The target is the bacterial large ribosomal subunit protein uL6.

Target sequence: MSRVGKQPISISHGVKVEFKQGVLTVSGPKGTLSRKIHPKILLDIGNHTIVVKIADSSKESRSLHGLTRTLIANMVEGVSNGFKKVLEISGLGFRVNQQMDTLVFNLGYSHPIEYRLPQGVTAQVEKMTKITLESHDKELLGIVAAKIRSFRSPEPYKGKGIRYLKEAIKMKAGKGAK

Starting binder sequence: GKEEEEALFREFQRKLKKLYEYYGPLFEKLYEEAEKEGSEEVEKAIKNLEDEYYDEQEEIGEDYFKKLEEIRRRNQ

In silico complex, binder last:
Amino acid sequence: MSRVGKQPISISHGVKVEFKQGVLTVSGPKGTLSRKIHPKILLDIGNHTIVVKIADSSKESRSLHGLTRTLIANMVEGVSNGFKKVLEISGLGFRVNQQMDTLVFNLGYSHPIEYRLPQGVTAQVEKMTKITLESHDKELLGIVAAKIRSFRSPEPYKGKGIRYLKEAIKMKAGKGAK
Amino acid sequence: GKEEEEALFREFQRKLKKLYEYYGPLFEKLYEEAEKEGSEEVEKAIKNLEDEYYDEQEEIGEDYFKKLEEIRRRNQ
């Protein structure tokens, strides 16, 4: 009965949306993203909204609907405002330096680890211990963060290693941006 | 070797697909609740579920990268 009650996704100013041959493309100030949409999902793209509908009421279609809506909403948010993820390095002598798009980690191993950031992800390094990653692509951002954390995951009790510092991103972005 | 890396990547992809299939119905349930009564509590629950989904995705990714590095170290 109430498929109409499901909230449309608002298309932010400066964001363009195109859906062709099963591929949704979203473009904005921060970049462009494309995603293949499952055939059971129907998109109704208006001037200012995207409504995510299902082709039928099957169990498969219903299970795809909610997550697909969330993923599309994140595509719009990402190309409009972008996403941030913060990592922090702890441990005596542990540090990171940035040389253009390459991060060079000293984490107590016999050799430094060099990691070139993929296209679409940027970083800012503070005090050689704090890394703020930014991207329009939330999934890519998460994968890059996971890759970096994998270089030296934190120890259980002493906390040496690389850890996520999610509070700084959410408190600043969610509350201060209004 | 190369065969080991390919098998690991396929396992990684399989885990991501299973994660997607697990969370799909959970999101649908919360969106149905929001449709009935859009409240701050339901909206917070949706945001928390979203955070959980991405946290799990990151854990799967980190595990993959650690195992990949182990394979490459053994083959040097």

Every structure and binding outcome described here is a computational prediction, not a measurement.

## Round 1: Phe27Tyr and Glu35Ser

Both mutations fall in the binder's first helix. Phe27 rests against Gly66, Leu67 and Thr70 on a target helix, while Glu35 touches target Ser2 and Gly5.

The variant is expected to be a much weaker binder than the starting design, which remains the parent sequence. No reliable binding mode emerges. The added hydroxyl may crowd a snug site, or serine may be too short, but the two effects cannot be separated.

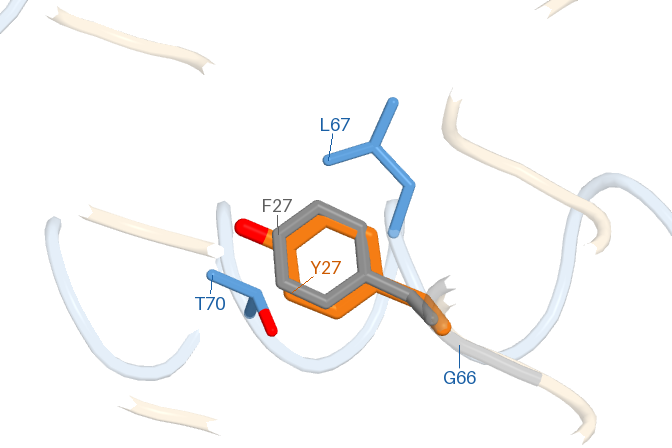
Phe27Tyr beside target Gly66, Leu67 and Thr70, with the old side chain gray, the new one orange and target residues blue. The close-ups each come from a single predicted structure, whose polar contacts are dashed; the description keeps to bonds found in a majority of the models.

## Round 2: Glu58Val

Glu58, in the binder's second helix, forms a salt bridge with Lys85 on a target strand and lies against target Gly142.

The predicted effect is strongly negative, and the mutation is dropped. The binder has no well-defined placement. Valine is short, branched and uncharged, so it probably cannot replace a side chain that reaches out to pair with lysine.

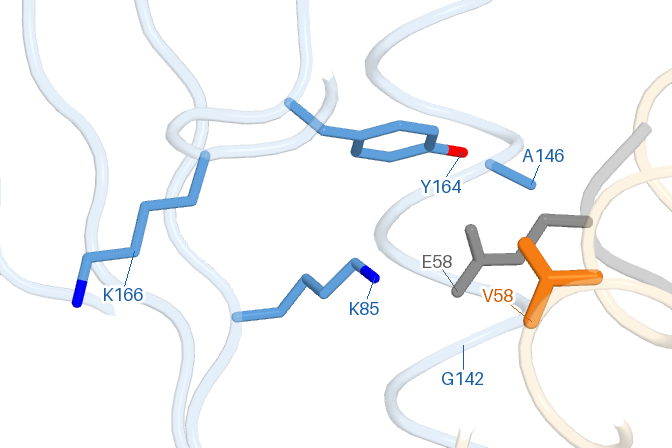
Glu58Val with target Lys85, Gly142, Ala146 and Tyr164.

## Round 3: Tyr54Ala and Phe65Pro

These mutations replace two aromatic residues in the second helix. Tyr54 hydrogen-bonds to target Asn74 and leans on Lys138, and Phe65 covers target Ile143, Ala146 and Lys147.

This pair comes out far behind in the prediction and is discarded. The complex cannot be modelled with confidence. Alanine removes a ring and its hydroxyl, while proline removes another ring and tends to break helices. Either could be enough.

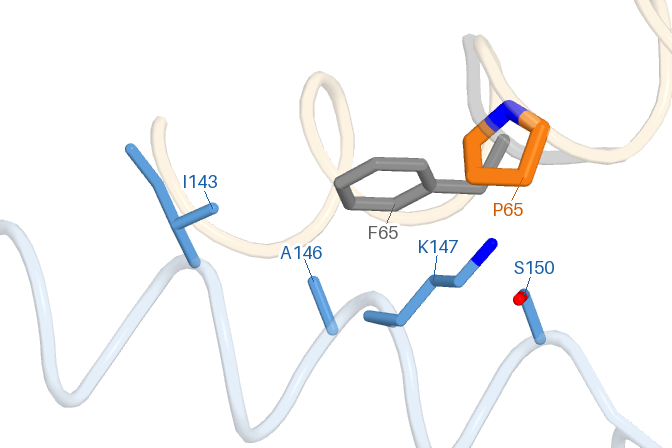
Phe65Pro, laid onto the parent's pose, with target Ile143, Ala146 and Lys147.

## Round 4: Gly24Pro and Glu58Asp

Gly24, in the first helix, only grazes target Ser63 and Leu67. Glu58 supplies the salt bridge to target Lys85.

Together the mutations are predicted to weaken binding greatly, so the parent sequence stands. No dependable pose is found. Aspartate keeps the charge but is one carbon shorter and may not reach the lysine. Proline could equally be responsible by distorting the first helix.

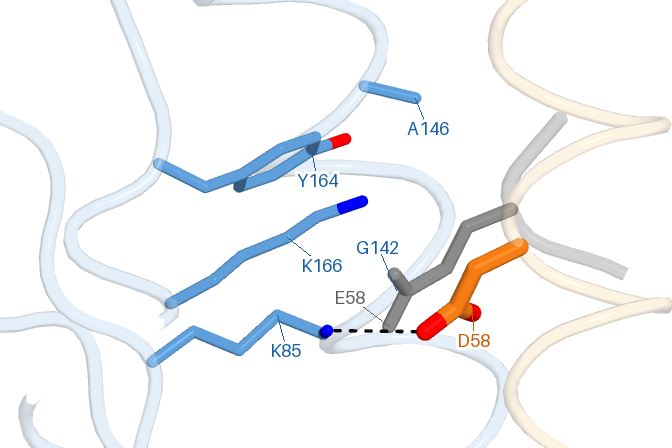
Glu58Asp with target Lys85, Gly142, Ala146 and Tyr164.

## Round 5: Glu62Asp

Binder Glu62, in the second helix, lies along target Arg149 and Ser150. It forms a salt bridge with the arginine and a hydrogen bond with Ser153 in the following loop.

The modelled interface deteriorates sharply, and aspartate is not kept. The binder's position becomes uncertain, so negative charge alone is evidently insufficient here. Aspartate offers less hydrocarbon for packing and is a poorer helix former, and either may matter.

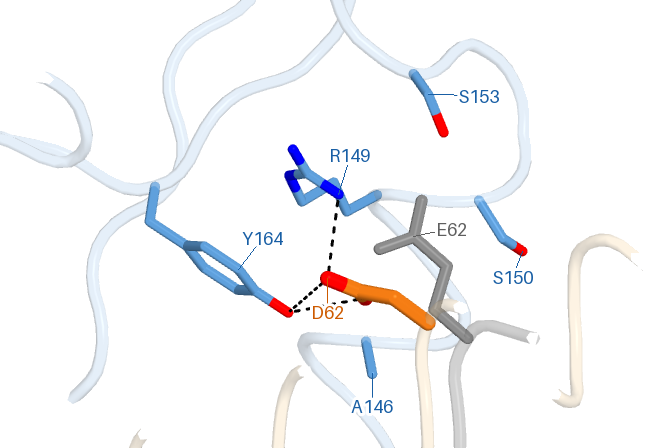
Glu62Asp with target Ala146, Arg149, Ser150 and Ser153.

## Round 6: Gly61Tyr

Gly61 sits in the second helix, one turn from both Glu58 and Phe65, and makes only glancing contact with target Ala146.

The variant is expected to be a much stronger binder and becomes the parent sequence. Tyr61 settles against target Ile143, although binder Tyr20 loses its hydrogen bond to target Thr68. The ring probably fills space that glycine leaves empty and buries hydrophobic surface. Removing a flexible glycine may also steady the helix.

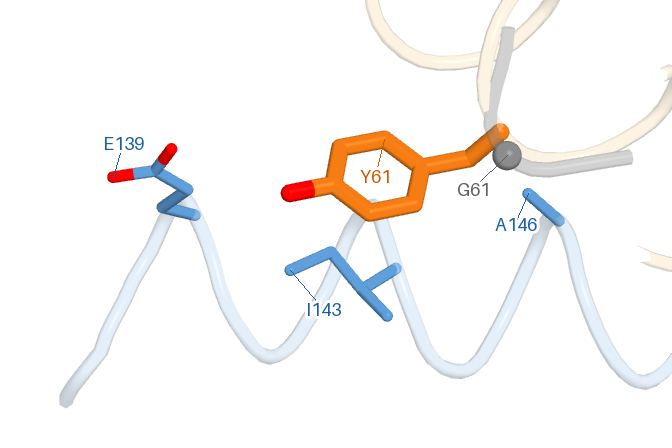
Gly61Tyr with target Glu139, Ile143 and Ala146.

## Round 7: Gln57Leu and Glu62Lys

In the new parent sequence, Gln57 of the second helix touches and hydrogen-bonds to target Glu139. Glu62 still engages target Arg149, Ser150 and Ser153.

In the prediction, this variant falls far behind, and neither mutation is retained. It yields no trustworthy complex. Lysine would put positive charge beside Arg149, and leucine cannot hydrogen-bond to Glu139 through its side chain. Both are plausible costs, and neither is isolated.

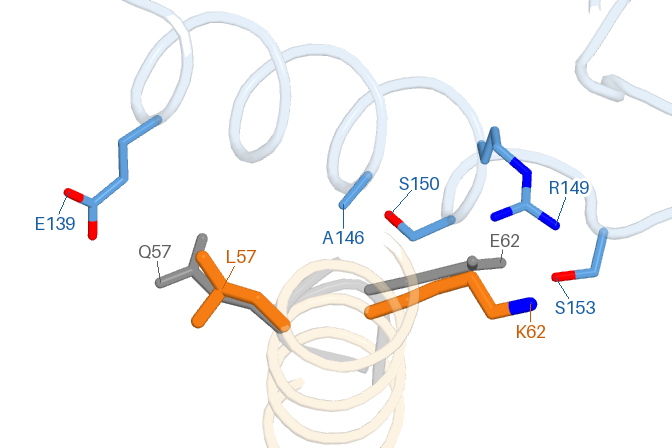
Gln57Leu and Glu62Lys with target Glu139, Arg149, Ser150 and Ser153.

## Round 8: Tyr31Lys

Tyr31, in the binder's first helix, lies over target Gly66 and Arg69 and hydrogen-bonds to Arg69 and Thr70.

Lysine is predicted to weaken binding severely, so tyrosine stays. The binder no longer docks convincingly. A flat ring suits the exposed patch that a glycine leaves on a helix, whereas lysine probably covers it poorly and is repelled by Arg69.

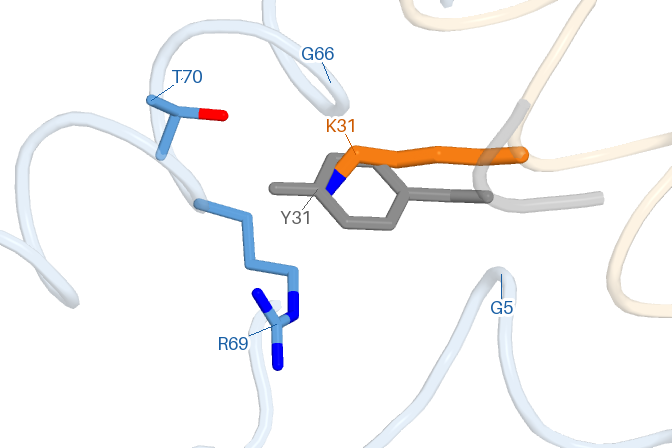
Tyr31Lys with target Gly66, Arg69 and Thr70.

## Round 9: Glu62Leu and Lys66Ile

These positions are one turn apart in the second helix. Glu62 pairs with target Arg149, and both residues touch target Ser150 and hydrogen-bond to Ser153.

The modelled interface improves, and both mutations enter the parent sequence. Leu62 contacts target Ala146, Arg149 and Ser150, while Ile66 rests on Ser150. The hydrogen bonds to Ser153 disappear, but binder Glu58 picks up a salt bridge to Arg149 and contacts with Ala146 and Tyr164.

Hydrophobic packing seems to compensate for the lost polar bonds, with Glu58 taking over the arginine. Position 62 therefore need not be acidic, at least alongside Ile66, though the gain cannot be assigned to either mutation alone.

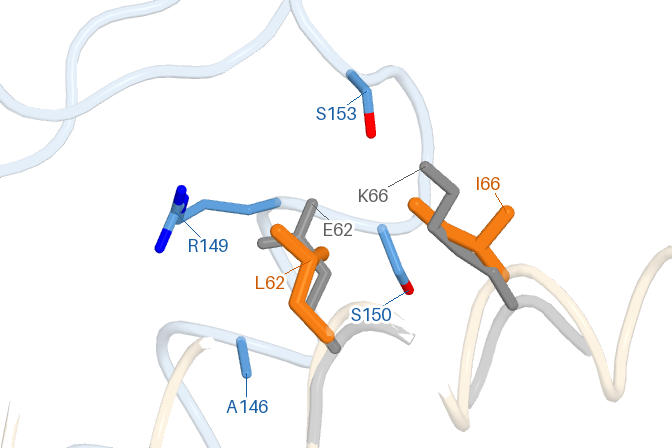
Glu62Leu and Lys66Ile with target Ala146, Arg149, Ser150 and Ser153.

## Round 10: Gly24Ala and Tyr31Lys

Binder Gly24 brushes target Ser63 and Leu67. Tyr31 now covers target Gly66 and Arg69 and hydrogen-bonds to Thr70.

The predicted effect is heavily negative, leaving the parent sequence unchanged. No clear binding mode appears. Given round 8, the lysine could account for the whole loss, so this says little about alanine at position 24.

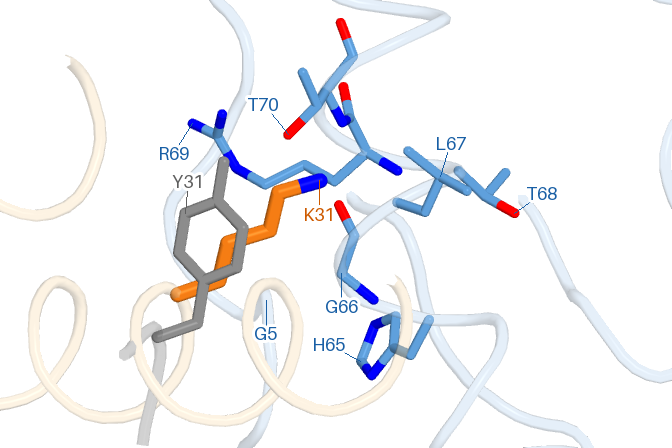
Tyr31Lys, laid onto the parent's pose, with target Gly66, Leu67, Arg69 and Thr70.

## Round 11: Tyr31Lys

This mutation is now made alone in the parent sequence carrying Leu62 and Ile66. It removes the same contacts with target Gly66, Arg69 and Thr70.

The variant is again expected to be a far weaker binder and is set aside. Its placement is unreliable, as in round 10, so Gly24Ala is not needed to explain that loss. The revised second helix apparently cannot make up for lysine here.

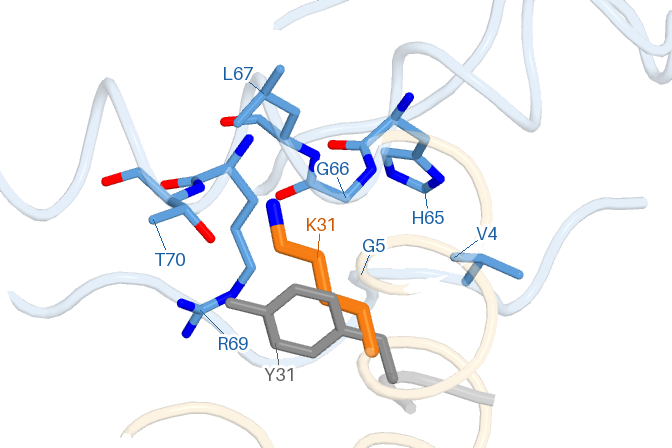
Tyr31Lys, overlaid on the parent's pose, near target Gly66, Arg69 and Thr70.

## Round 12: Glu35Asp and Lys44Gln

Binder Glu35 now touches Lys6 in a loop near the target's N-terminus. Lys44, in the second helix, has no persistent target contact.

The prediction is essentially level, and the parent sequence is kept. Asp35 lies against target Gly5 and Lys6 and hydrogen-bonds to their backbone, while Gln44 stays uninvolved. The new bonds bring no evident gain, perhaps because water satisfies such groups equally well.

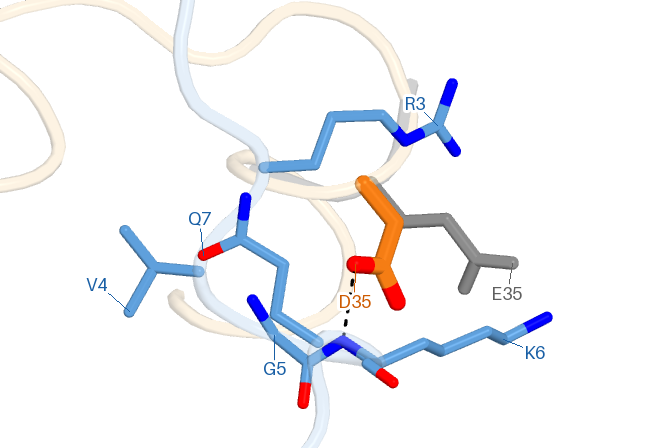
Glu35Asp with target Arg3, Val4, Gly5 and Lys6.

## Round 13: Glu28Gly

Glu28, in the binder's first helix, rests against target Arg62 and forms a salt bridge with it.

Predicted binding hardly changes, and glycine is not adopted. Gly28 only skims target Arg62 and Gly66. Since the entire side chain can go without a clear penalty, this salt bridge probably contributes little.

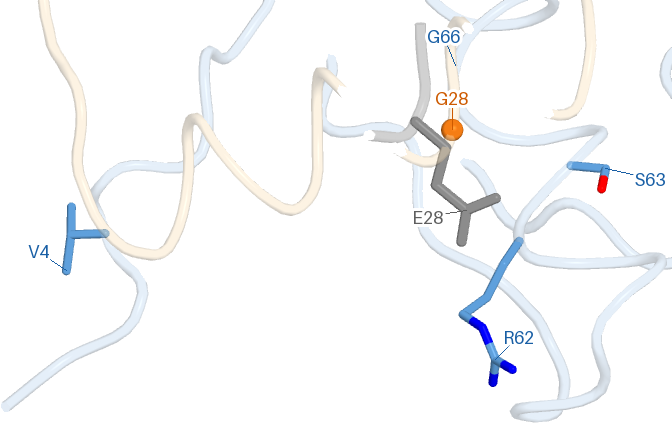
Glu28Gly with target Val4, Arg62, Ser63 and Gly66.

## Round 14: Glu21Ala

Glu21 lies in the first helix and makes no lasting contact with the target.

The variant comes out even in the prediction, so the parent sequence carries on. Ala21 makes only marginal contact with target Ser63. Both residues suit a helix, and the position appears too peripheral for the swap to matter.

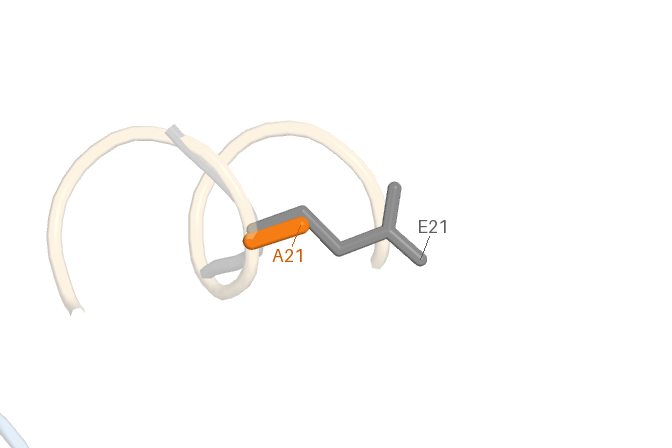
Glu21Ala, with no target residue close enough to be drawn.

## Round 15: Glu28Gly and Lys44Gln

This round combines removal of Glu28, which pairs with target Arg62, and replacement of Lys44, which has no stable target partner.

The predicted effect is neutral, and neither mutation is carried forward. Gly28 again grazes target Arg62 and Gly66, and Gln44 remains free. The binder shifts on the target, which these contacts do not explain, but the outcome agrees with rounds 12 and 13.

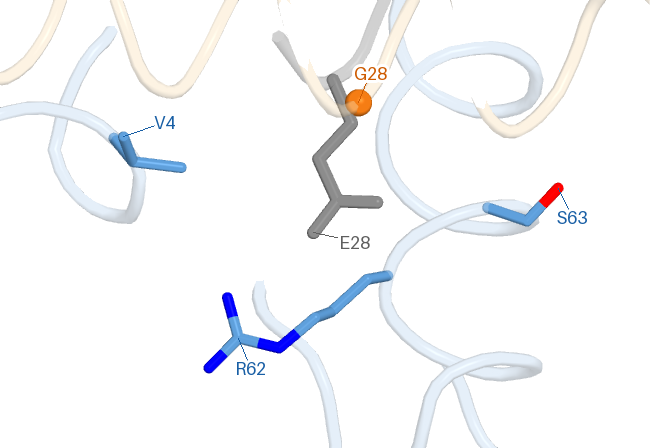
Glu28Gly with target Val4, Arg62 and Ser63.

## Round 16: Glu35Asn

This mutation removes the negative charge from binder Glu35, which touches target Lys6.

The variant is expected to bind about as well as the parent sequence, which stays in place. Asn35 contacts target Arg3 and Lys6 and makes a backbone hydrogen bond with Arg3. With glutamate, aspartate and asparagine all tolerated, charge here seems unimportant despite the basic neighbors.

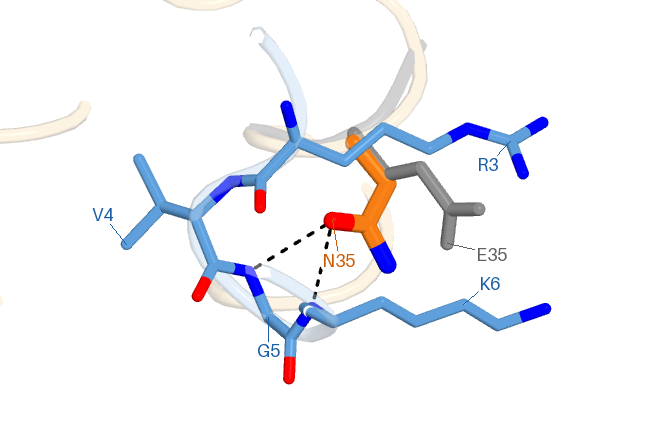
Glu35Asn with target Arg3, Val4, Gly5 and Lys6.

## Round 17: Glu28Tyr and Tyr53Phe

Binder Glu28 holds its salt bridge to target Arg62, while Tyr53, in the second helix, sits against target Leu67.

The modelled interface neither improves nor deteriorates appreciably, and the pair is not kept. Tyr28 spreads over target Val4, Arg62 and His65, and Phe53 preserves the Leu67 contact, suggesting the hydroxyl is dispensable. Meanwhile, binder Phe27 loses touch with Leu67, and Glu58 with Gly142. These gains and losses may cancel.

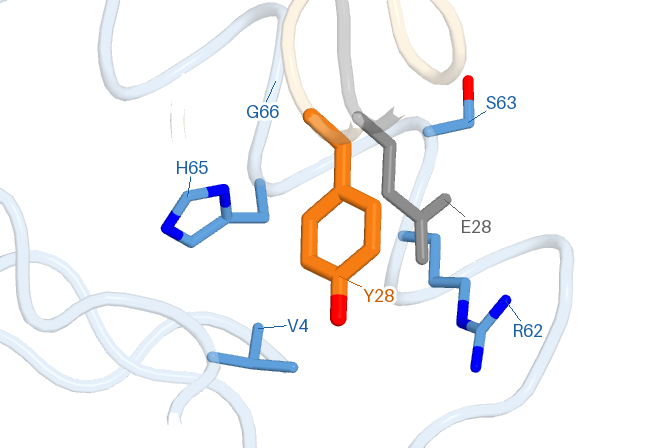
Glu28Tyr with target Val4, Arg62 and His65.

## Round 18: Pro25Asp and Tyr61Asp

Pro25, in the first helix, touches target Ser63. Tyr61 lies against target Ile143.

The pair is predicted to weaken binding, so the parent sequence is retained. Asp25 gains a hydrogen bond to Ser63, but Asp61 scarcely reaches target Gly142, Ile143 and Ala146. Trading a ring for a small charged group at this hydrophobic patch is the likelier cause, in keeping with round 6, although Pro25Asp may contribute.

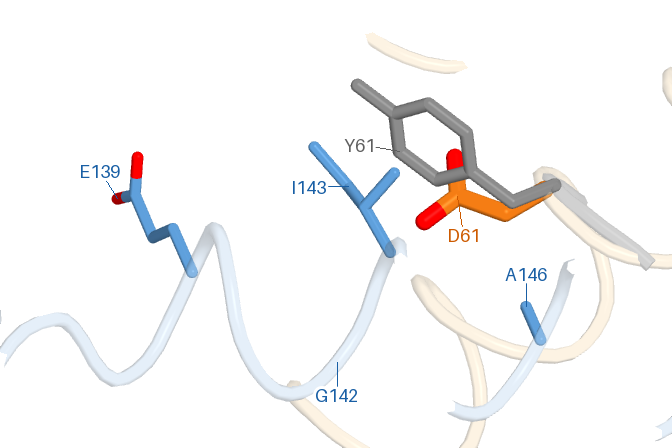
Tyr61Asp with target Glu139, Gly142, Ile143 and Ala146.

## The resulting design

The best design is the round 9 sequence, carrying Gly61Tyr, Glu62Leu and Lys66Ile. It has a confidently modelled interface and is expected to be a much stronger binder than the starting design.

Final binder sequence: GKEEEEALFREFQRKLKKLYEYYGPLFEKLYEEAEKEGSEEVEKAIKNLEDEYYDEQEEIYLDYFIKLEEIRRRNQ

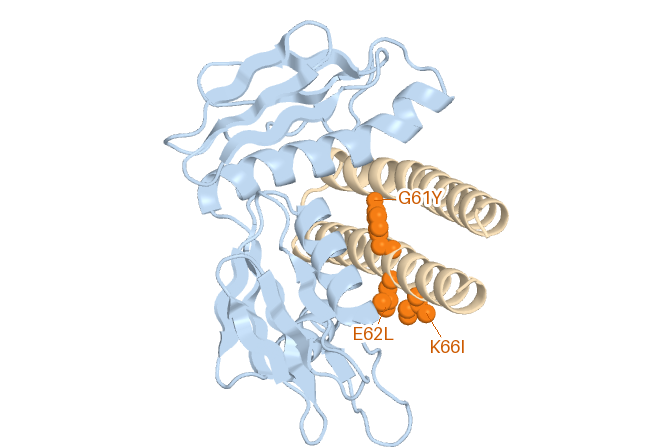
The final complex, with the target pale blue, the binder pale orange and side chains that differ from the start as orange spheres.

## What the target wants

The predictions favor hydrophobic coverage of the target helix bearing Ile143, Ala146 and Ser150. Binder Tyr61 gives the clearest gain, next to Phe65, and Leu62 and Ile66 help as a pair. Position 58 appears to need glutamate's charge and reach, which serve target Lys85 and Arg149.

On the target helix bearing Gly66 and Thr70, the predictions favor Tyr31, with its flat ring and hydrogen bond. Binder Phe27, Tyr54 and Phe65 are also sensible to preserve, though they are changed only in pairs. Positions 21, 28, 35 and 44 tolerate substitution in the models, and new contacts there bring no clear benefit.

The clearest things to avoid are lysine at 31, valine at 58 and aspartate at 62. Paired mutations also caution against new prolines within the helices, lysine facing target Arg149, and aspartate at 58 or 61.